# Mutating a minibinder against a cupin type-2 domain-containing protein

Target, from the Terrabacteria group: MPHTVITDLAETVTIQPGAVVSKVVHRDEDLDISVFGFDAGEALTEHTASRTAIVQVLEGRLRFTADGEDLDAGPGFWLHMTPGTPHALEAVEPTLMLLTLVRPA

Starting binder: MLKFVFSKEVGNKKIEIYYEKEGDEFNFVAYITYKKHTEIHEFSAKIDEDGNVEIDSPEDLFGDGYSDFDFDAEDYEKIYKILR

Predicted complex (target, then binder):
């Protein structure tokens, strides 16, 4: 198939109390797309990714730290990180986040 | 309805694996609990060309890949039997 459509990314994941939830919604030879749901106050502690990453916020708000810089990530947030960029994040309120991981060519 | 596959403990984490069949597709769910924190991750799995189980999950969820689950041969066999 030459293309893939997801008409509402926000409906792919339901935010659950006290939890971080995730789902891979698309994967191919070039990239992986995942949707994350954070309950308010939930976090992912500092780590790195081995691939180029693009982070977007669909709904809600994250306190996102990348390369030691604190960023306020609300709806419309777009962040590109090269491999190995240290990052951490915490949901200020219930949040849906889109993660794109790009495979090396 | 999610069906239990297996559980294991790795360090301070308890990992429980469930699955559900919707039509011809299998959806796997990992529940990871430690202290008062819970993570719930949906992933897929398939049998590759060599007859091995291949798990598709986001690398960032599991640290440096899936090694944080530390699946052994018995764990993979349980998944294989579901996939056939």
């Amino acid at each position: 198939m030459p293309h893939t459509v997801i008409t509402d990314l926000a409906e792919t994941v339901t935010i659950q109390p006290g939890a971080v939830v995730s789902k891979v919604v698309h994967r191919d030879e070039d990239l992986d797309i995942s949707v994350f749901g954070f309950d308010a106050g939930e976090a992912l502690t500092e780590h790195t990714a081995s691939r180029t990453a693009i982070v977007q916020v669909l709904e809600g708000r994250l306190r996102f730290t990348a390369d030691g810089e604190d960023l306020d990530a609300g709806p419309g947030f777009w962040l590109h990180m090269t491999p190995g960029t240290p990052h951490a994040l915490e949901a200020v309120e219930p949040t849906l986040m889109l993660l794109t991981l790009v495979r090396p060519a | 309805m999610l069906k239990f596959v297996f559980s294991k403990e790795v360090g301070n984490k308890k990992i429980e694996i469930y699955y559900e069949k919707e039509g011809d597709e299998f959806n796997f769910v990992a529940y990871i609990t430690y202290k008062k924190h819970t993570e719930i991750h949906e992933f897929s799995a398939k049998i590759d060309e060599d007859g091995n189980v291949e798990i598709d999950s986001p690398e960032d969820l599991f640290g440096d890949g899936y090694s944080d689950f530390d699946f052994d041969a018995e764990d993979y066999e349980k998944i294989y039997k579901i996939l056939r």

All structures and binding outcomes here are computed, and none has been measured.

## H37K

Problem: Is the H37K variant predicted to bind more tightly or more loosely than the starting binder, our baseline?

Solution: Neither; it fares about as well, so the baseline stays. On the binder's contacting strand, H37 hydrogen-bonds to target E42 and K37 forms a salt bridge instead. Either partner seems to suit that carboxylate.

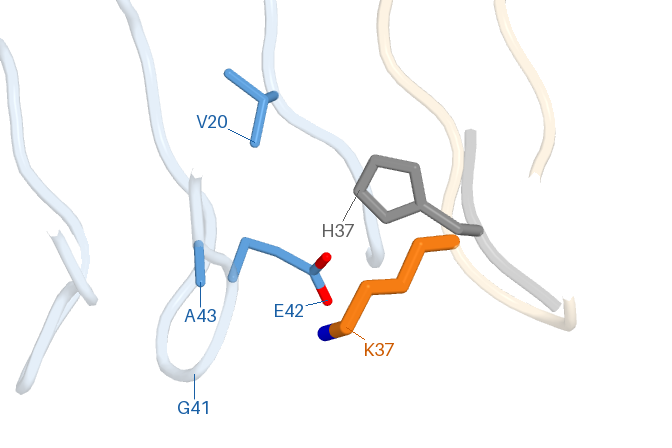
H37K near target E42, with the old side chain gray, the new one orange and target residues blue. Here and below, any dashes link polar atoms that lie close in one sampled model; some don't hold up in repeat predictions, and the text doesn't count them.

## I40M and H41Y

Problem: Is this pair's predicted effect on affinity positive, negative or null?

Solution: Strongly negative. Binder I40 pairs its backbone with target V20 and S22 and rests against V21, while H41 hydrogen-bonds to S22. The variant cannot be placed reliably, leaving the cause unclear.

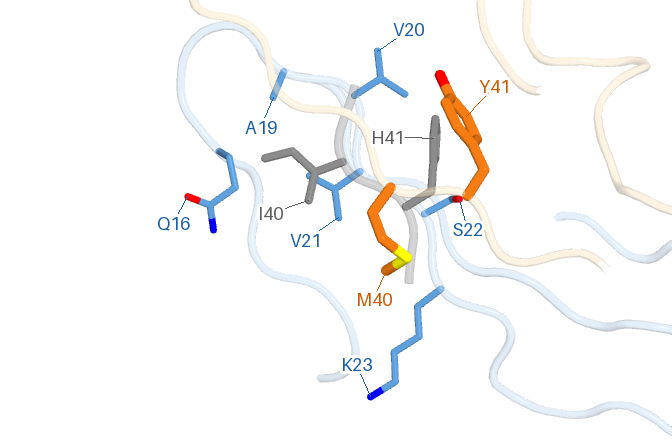
I40M and H41Y beside target V20, V21 and S22.

## I40F, E42L, S57G and D60E

Problem: Keep, cut or indifferent?

Solution: Cut; predicted binding worsens. In the baseline, I40 and E42 pair with the target's V20–S22 strand, S57 grazes target V24, and D60 meets target A49. The variant's position is uncertain, and no mutation can be singled out.

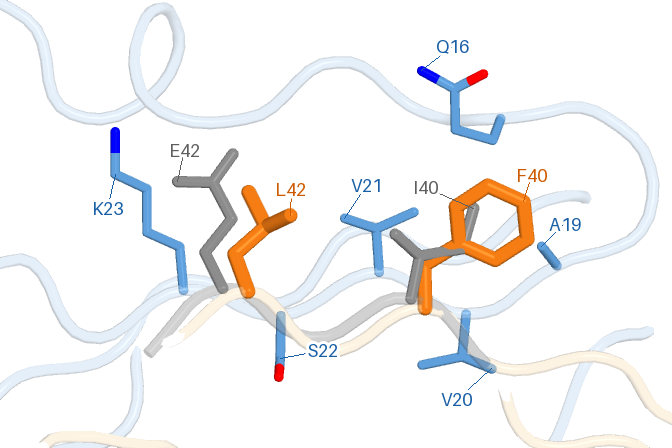
I40F and E42L beside target V21, S22 and K23.

## H41F and E59D

Problem: Do these mutations reduce predicted binding?

Solution: No, it holds, and the baseline stays. The binder shifts, and F41 trades histidine's hydrogen bond to target S22 for contact with V24. On the binder's helix, E59 only brushes target L101, whereas D59 forms salt bridges with target R27 and R103. Gains and losses may cancel.

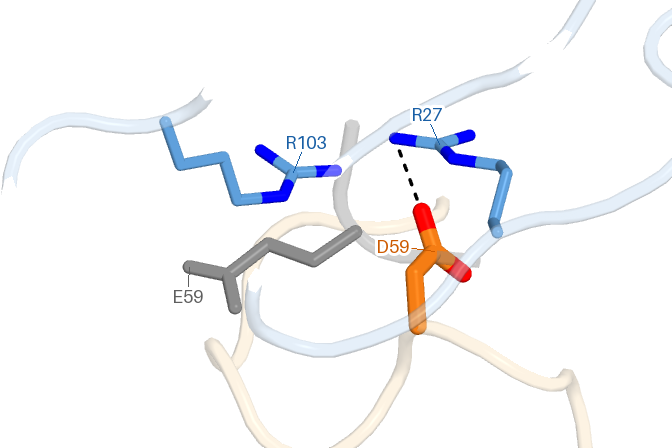
E59D with target R27 and R103, the old binder laid onto the new pose.

## E39K, I40K, E42Q and L61F

Problem: Should we expect tighter or looser binding?

Solution: Looser, and no dependable pose emerges. Lysine at 40 puts a charge where isoleucine meets nonpolar target V21, a plausible cost. However, the binder side chains near target V20, K23 and F36 change too.

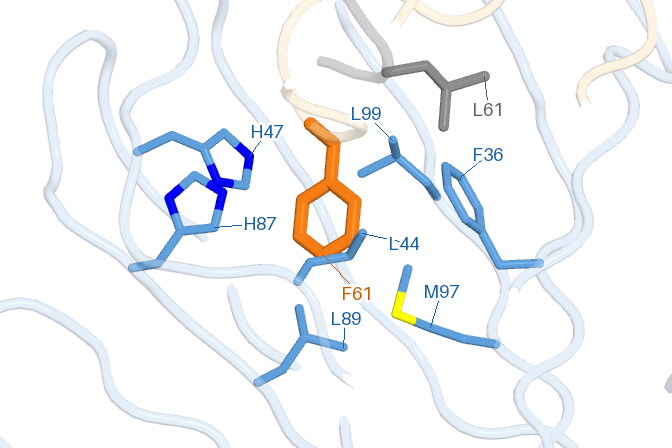
L61F on the baseline's pose, near target F36, L44 and L99.

## E42D and D60L

Problem: What is the computed effect on affinity?

Solution: Null, so neither carries forward. Binder D42 retains the backbone bond to target S22 and the contact with K23. Position 60 moves from target A49 to F36, a natural partner for leucine, but binder P58 loses target V24, perhaps offsetting this.

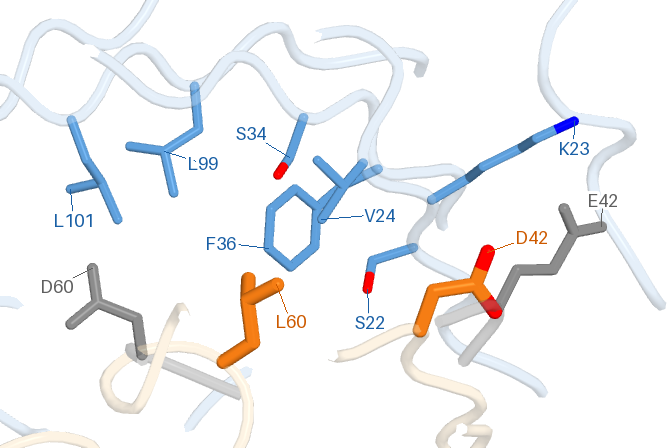
E42D and D60L near target S22, K23 and F36.

## I40W

Problem: What is your call on I40W?

Solution: Indifferent; predicted binding is flat, and I40 stays. Tryptophan keeps the backbone bonds to target V20 and S22 and the contact with V21. There is evidently room for a large ring, but no reward.

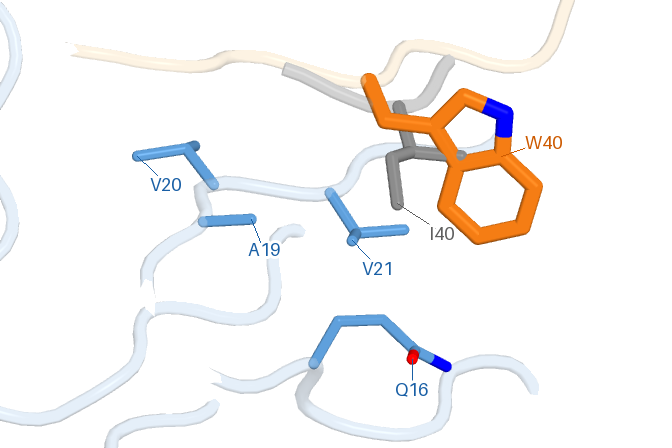
I40W beside target V20 and V21.

## E42F and S44E

Problem: Does this pair weaken modelled binding?

Solution: No, it strengthens it, giving a new baseline. Binder F42 keeps the backbone bond to target S22 and covers V21 as well as K23, while I40 gains target Q16. A ring suits valine and lysine's hydrocarbon stem. Position 44 makes no lasting contact before or after, so F42 is the likelier contributor, though untested alone.

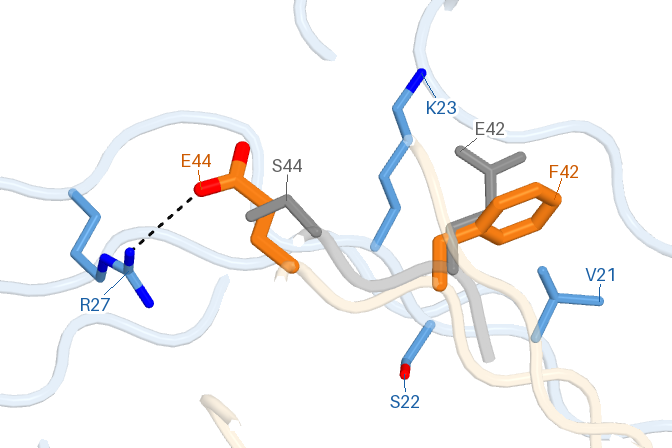
E42F and S44E with target V21, K23 and R27.

## D56F and D64Y

Problem: Is this variant predicted to bind more tightly or more loosely?

Solution: More tightly, and both mutations carry forward. F56 gives up aspartate's salt bridge to target R27 but still lies against it, as aromatic rings often do with arginine. Loop residue Y64 reaches target S50, where D64 had no steady partner. The binder shifts and its F62 leaves target L44, so credit is hard to divide.

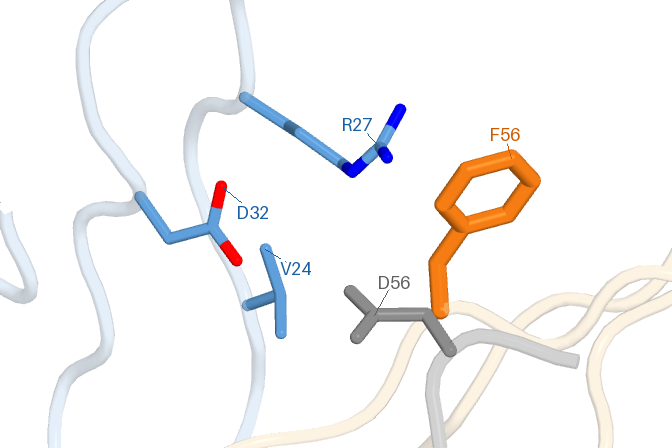
D56F near target V24, R27 and D32.

## T38V, P58Q, E59V and G65H

Problem: Is the predicted effect positive, negative or null?

Solution: Negative. V38 preserves threonine's contacts with target A19 and V20, but the helix fares differently. Binder P58 nestles against target S22, K23, V24, S34 and F36, while Q58 reaches only V24 and D32. V59 loses glutamate's hydrogen bonds to target H47 and H87, and position 65 loses a faint touch on target T48. These losses probably outweigh binder F62's new contacts with target F36 and L44.

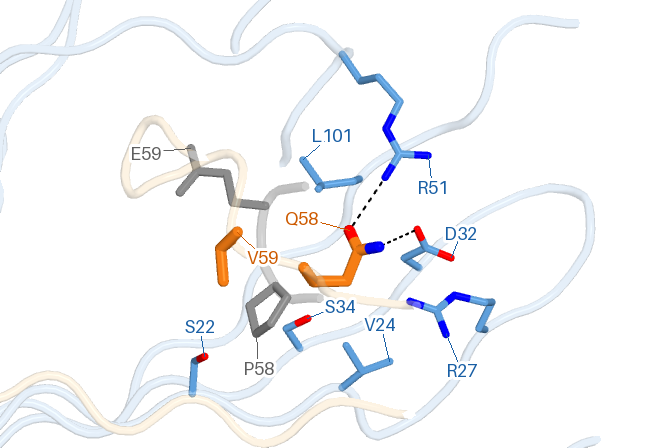
P58Q and E59V near target V24, D32 and S34.

## L61M

Problem: Keep, cut or indifferent on L61M?

Solution: Keep; predicted binding improves, and this becomes the baseline. Helix residue L61 has no steady target contact by now, and M61 merely skims target S22. So little contact does not explain the gain.

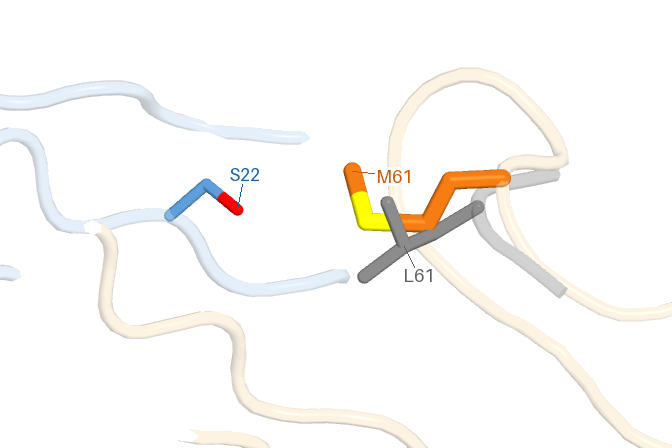
L61M beside target S22.

## T38F, F56Y, P58A and E59K

Problem: Do these mutations reduce predicted binding?

Solution: Yes, sharply, and the binder finds no convincing placement. Baseline contacts with target A19 and R27 are altered, along with the helix's proline and the glutamate that bonds to target H47 and H87. Lysine cannot accept those hydrogen bonds, but it is only one suspect among four.

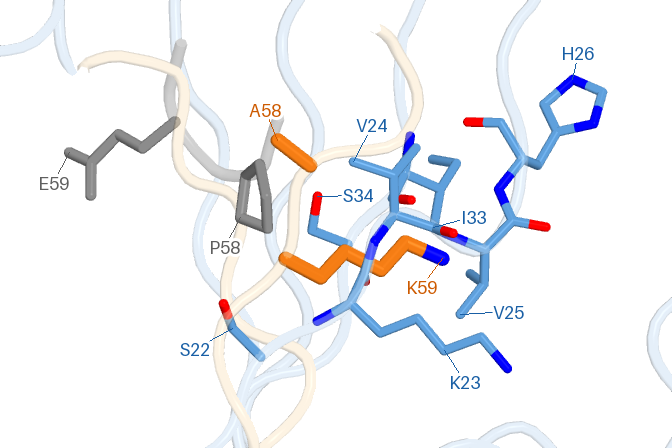
P58A and E59K on the baseline's pose, near target S22, K23 and V24.

## E39D and P58L

Problem: Is tighter or looser binding expected?

Solution: Much looser. The shorter D39 loses target L44 and only grazes V20. L58 meets target S34 and F36 but abandons proline's contacts with S22, K23 and V24. The binder shifts, breaking its E44 salt bridge to target R27 and its E59 bond to target H47. New contacts from I40 and S57 apparently cannot compensate.

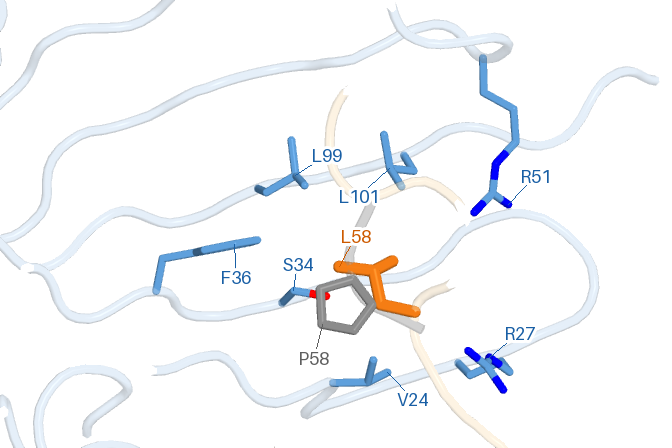
P58L near target V24, S34 and F36.

## P58A

Problem: What is the computed effect of P58A alone?

Solution: Strongly negative, with no trustworthy pose. This isolates P58 as important in this baseline. Its ring fits against target S22, K23, V24 and F36 and restricts the binder's backbone, and alanine may fall short in either role.

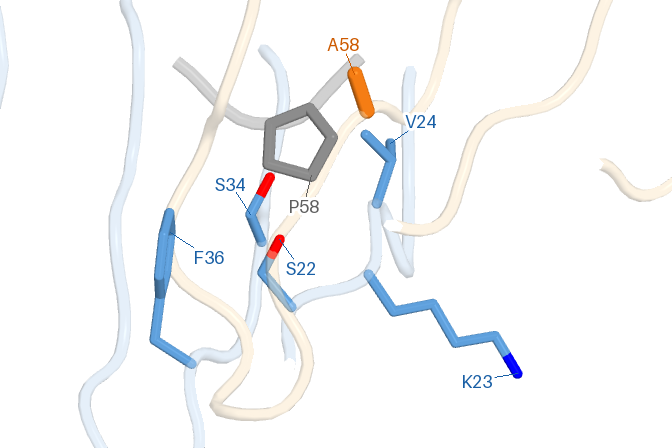
P58A on the baseline's pose, near target S22, V24 and F36.

## F42E and E59V

Problem: What is your call on this pair?

Solution: Cut; predicted binding worsens. Restoring binder E42 forfeits target V21. V59 contacts target F36 but cannot hydrogen-bond to H47 and H87, and the shifted binder loses D60's salt bridge to target R51. Either mutation could be responsible.

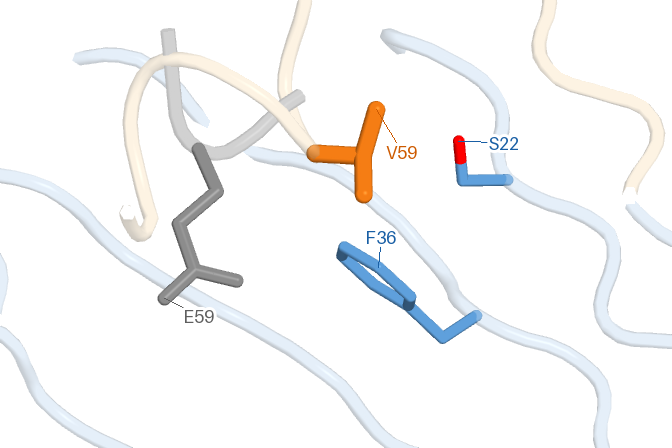
E59V with target S22 and F36, the old binder laid onto the new pose.

## P58I and E59H

Problem: Does this pair lower modelled affinity?

Solution: Yes, greatly. The binder docks differently: I58 makes a backbone hydrogen bond to target R27, while H59 sits at target S22, K23 and V24, proline's former place. Glutamate's bonds to the target histidines are gone, and the new arrangement seems a poor substitute.

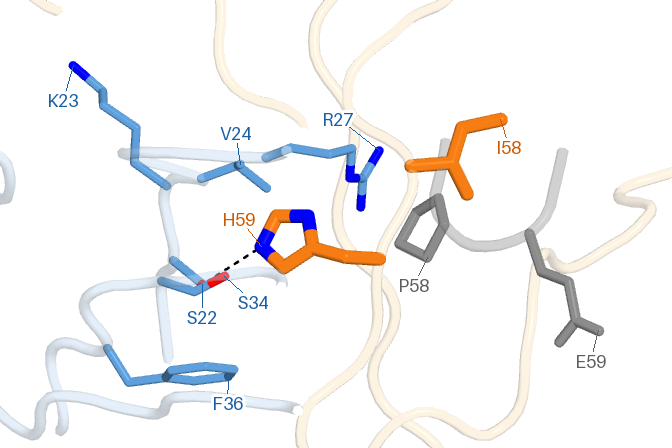
P58I and E59H near target S22, V24 and R27, the old binder laid onto the new pose.

## E39V and P58R

Problem: Is this variant predicted to bind more tightly or more loosely?

Solution: Far more loosely, and its placement is unresolved. Binder E39 normally touches target L44. A long, charged arginine probably fits badly in proline's spot by target V24 and F36, though E39V may contribute.

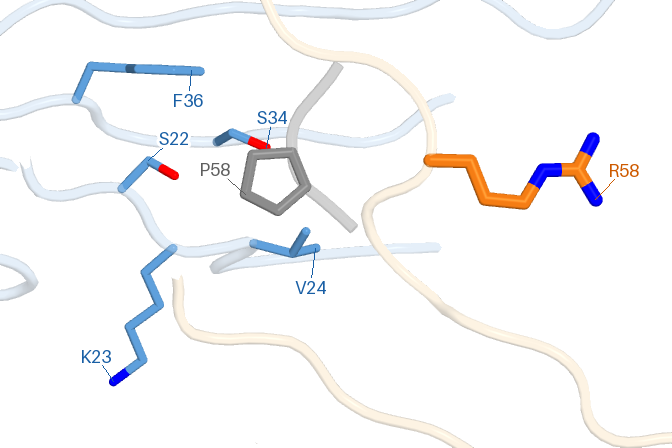
P58R on the baseline's pose, near target K23, V24 and F36.

## S57I, P58A, E59P and F69I

Problem: Is the predicted effect positive, negative or null?

Solution: Positive, and all four enter the baseline. Binder A58 and P59 both rest on target F36, giving up the old contacts with S22, K23, V24 and the histidines. I57, like serine, only brushes target V24, and position 69 stays out of contact. As the binder shifts, T38 gains a backbone bond to target G18, I40 reaches target Q16, and M61 meets target D32.

P58A is very costly alone, so its companions must change the context. Perhaps P59 supplies the rigidity that P58 did, though no variant isolates this.

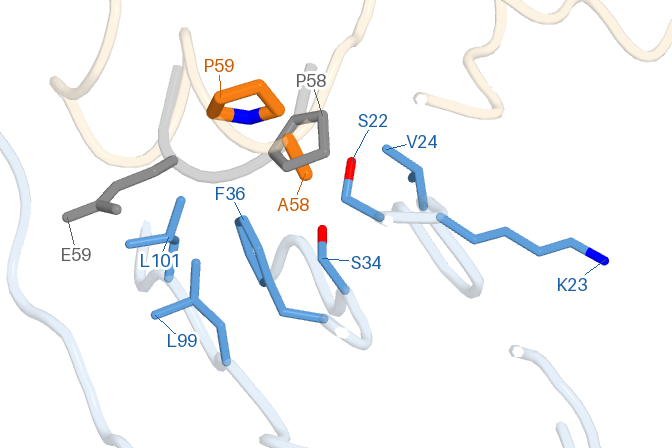
P58A and E59P near target V24, F36 and L101.

## E44S, F56D, A58V and Y64D

Problem: Keep, cut or indifferent?

Solution: Cut; predicted binding falls steeply. S44 loses glutamate's salt bridge to target R27, although D56 forms another. V58 still touches target F36, but D64 gives up tyrosine's contacts with target L44, T45 and H47. The binder shifts, losing its hold on target G18 and D32. The missing aromatic rings are plausible causes, but the mutations cannot be separated.

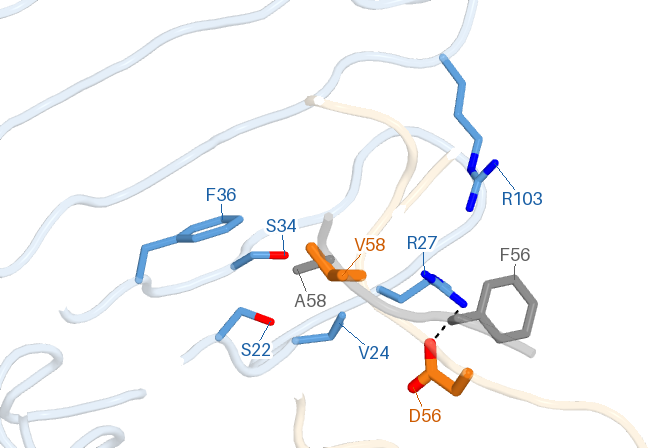
F56D and A58V near target R27 and F36.

## The best design

The variant that adds S57I, P58A, E59P and F69I is best overall, and it inherits E42F, S44E, D56F, L61M and D64Y. It is predicted to bind far better than the starting binder, with a confidently modelled interface.

Final binder: MLKFVFSKEVGNKKIEIYYEKEGDEFNFVAYITYKKHTEIHFFEAKIDEDGNVEIFIAPDMFGYGYSDIDFDAEDYEKIYKILR

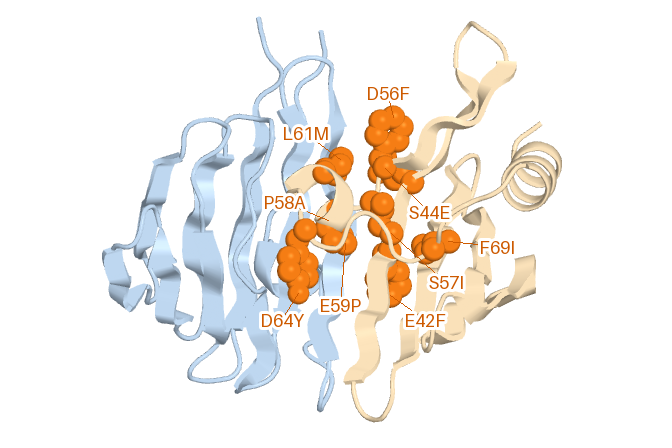
The final complex, with the target pale blue, the binder pale orange and side chains changed from the start as orange spheres.

## What this target wants

The predictions favor a binder strand whose positions 38, 40 and 42 pair through the backbone with target G18, V20, S22 and V24. Nonpolar side chains cover target V21: isoleucine or tryptophan at 40, and phenylalanine at 42. Histidine or lysine at 37 suits target E42, and binder E44 and F56 offer target R27 a charge and a ring.

Around the helix, they favor compact A58 and P59 against target F36, M61 against target D32 and L101, F62 against target L44, M81, H87 and L99, and Y64 against target L44, T45 and H47.

They disfavor replacing P58 without a compensating change, and every variant with a side chain larger than alanine substituted there fares worse. Extra salt bridges need not help, and stripping aromatic contacts looks risky. Since most mutations come in groups, these preferences are safest applied together.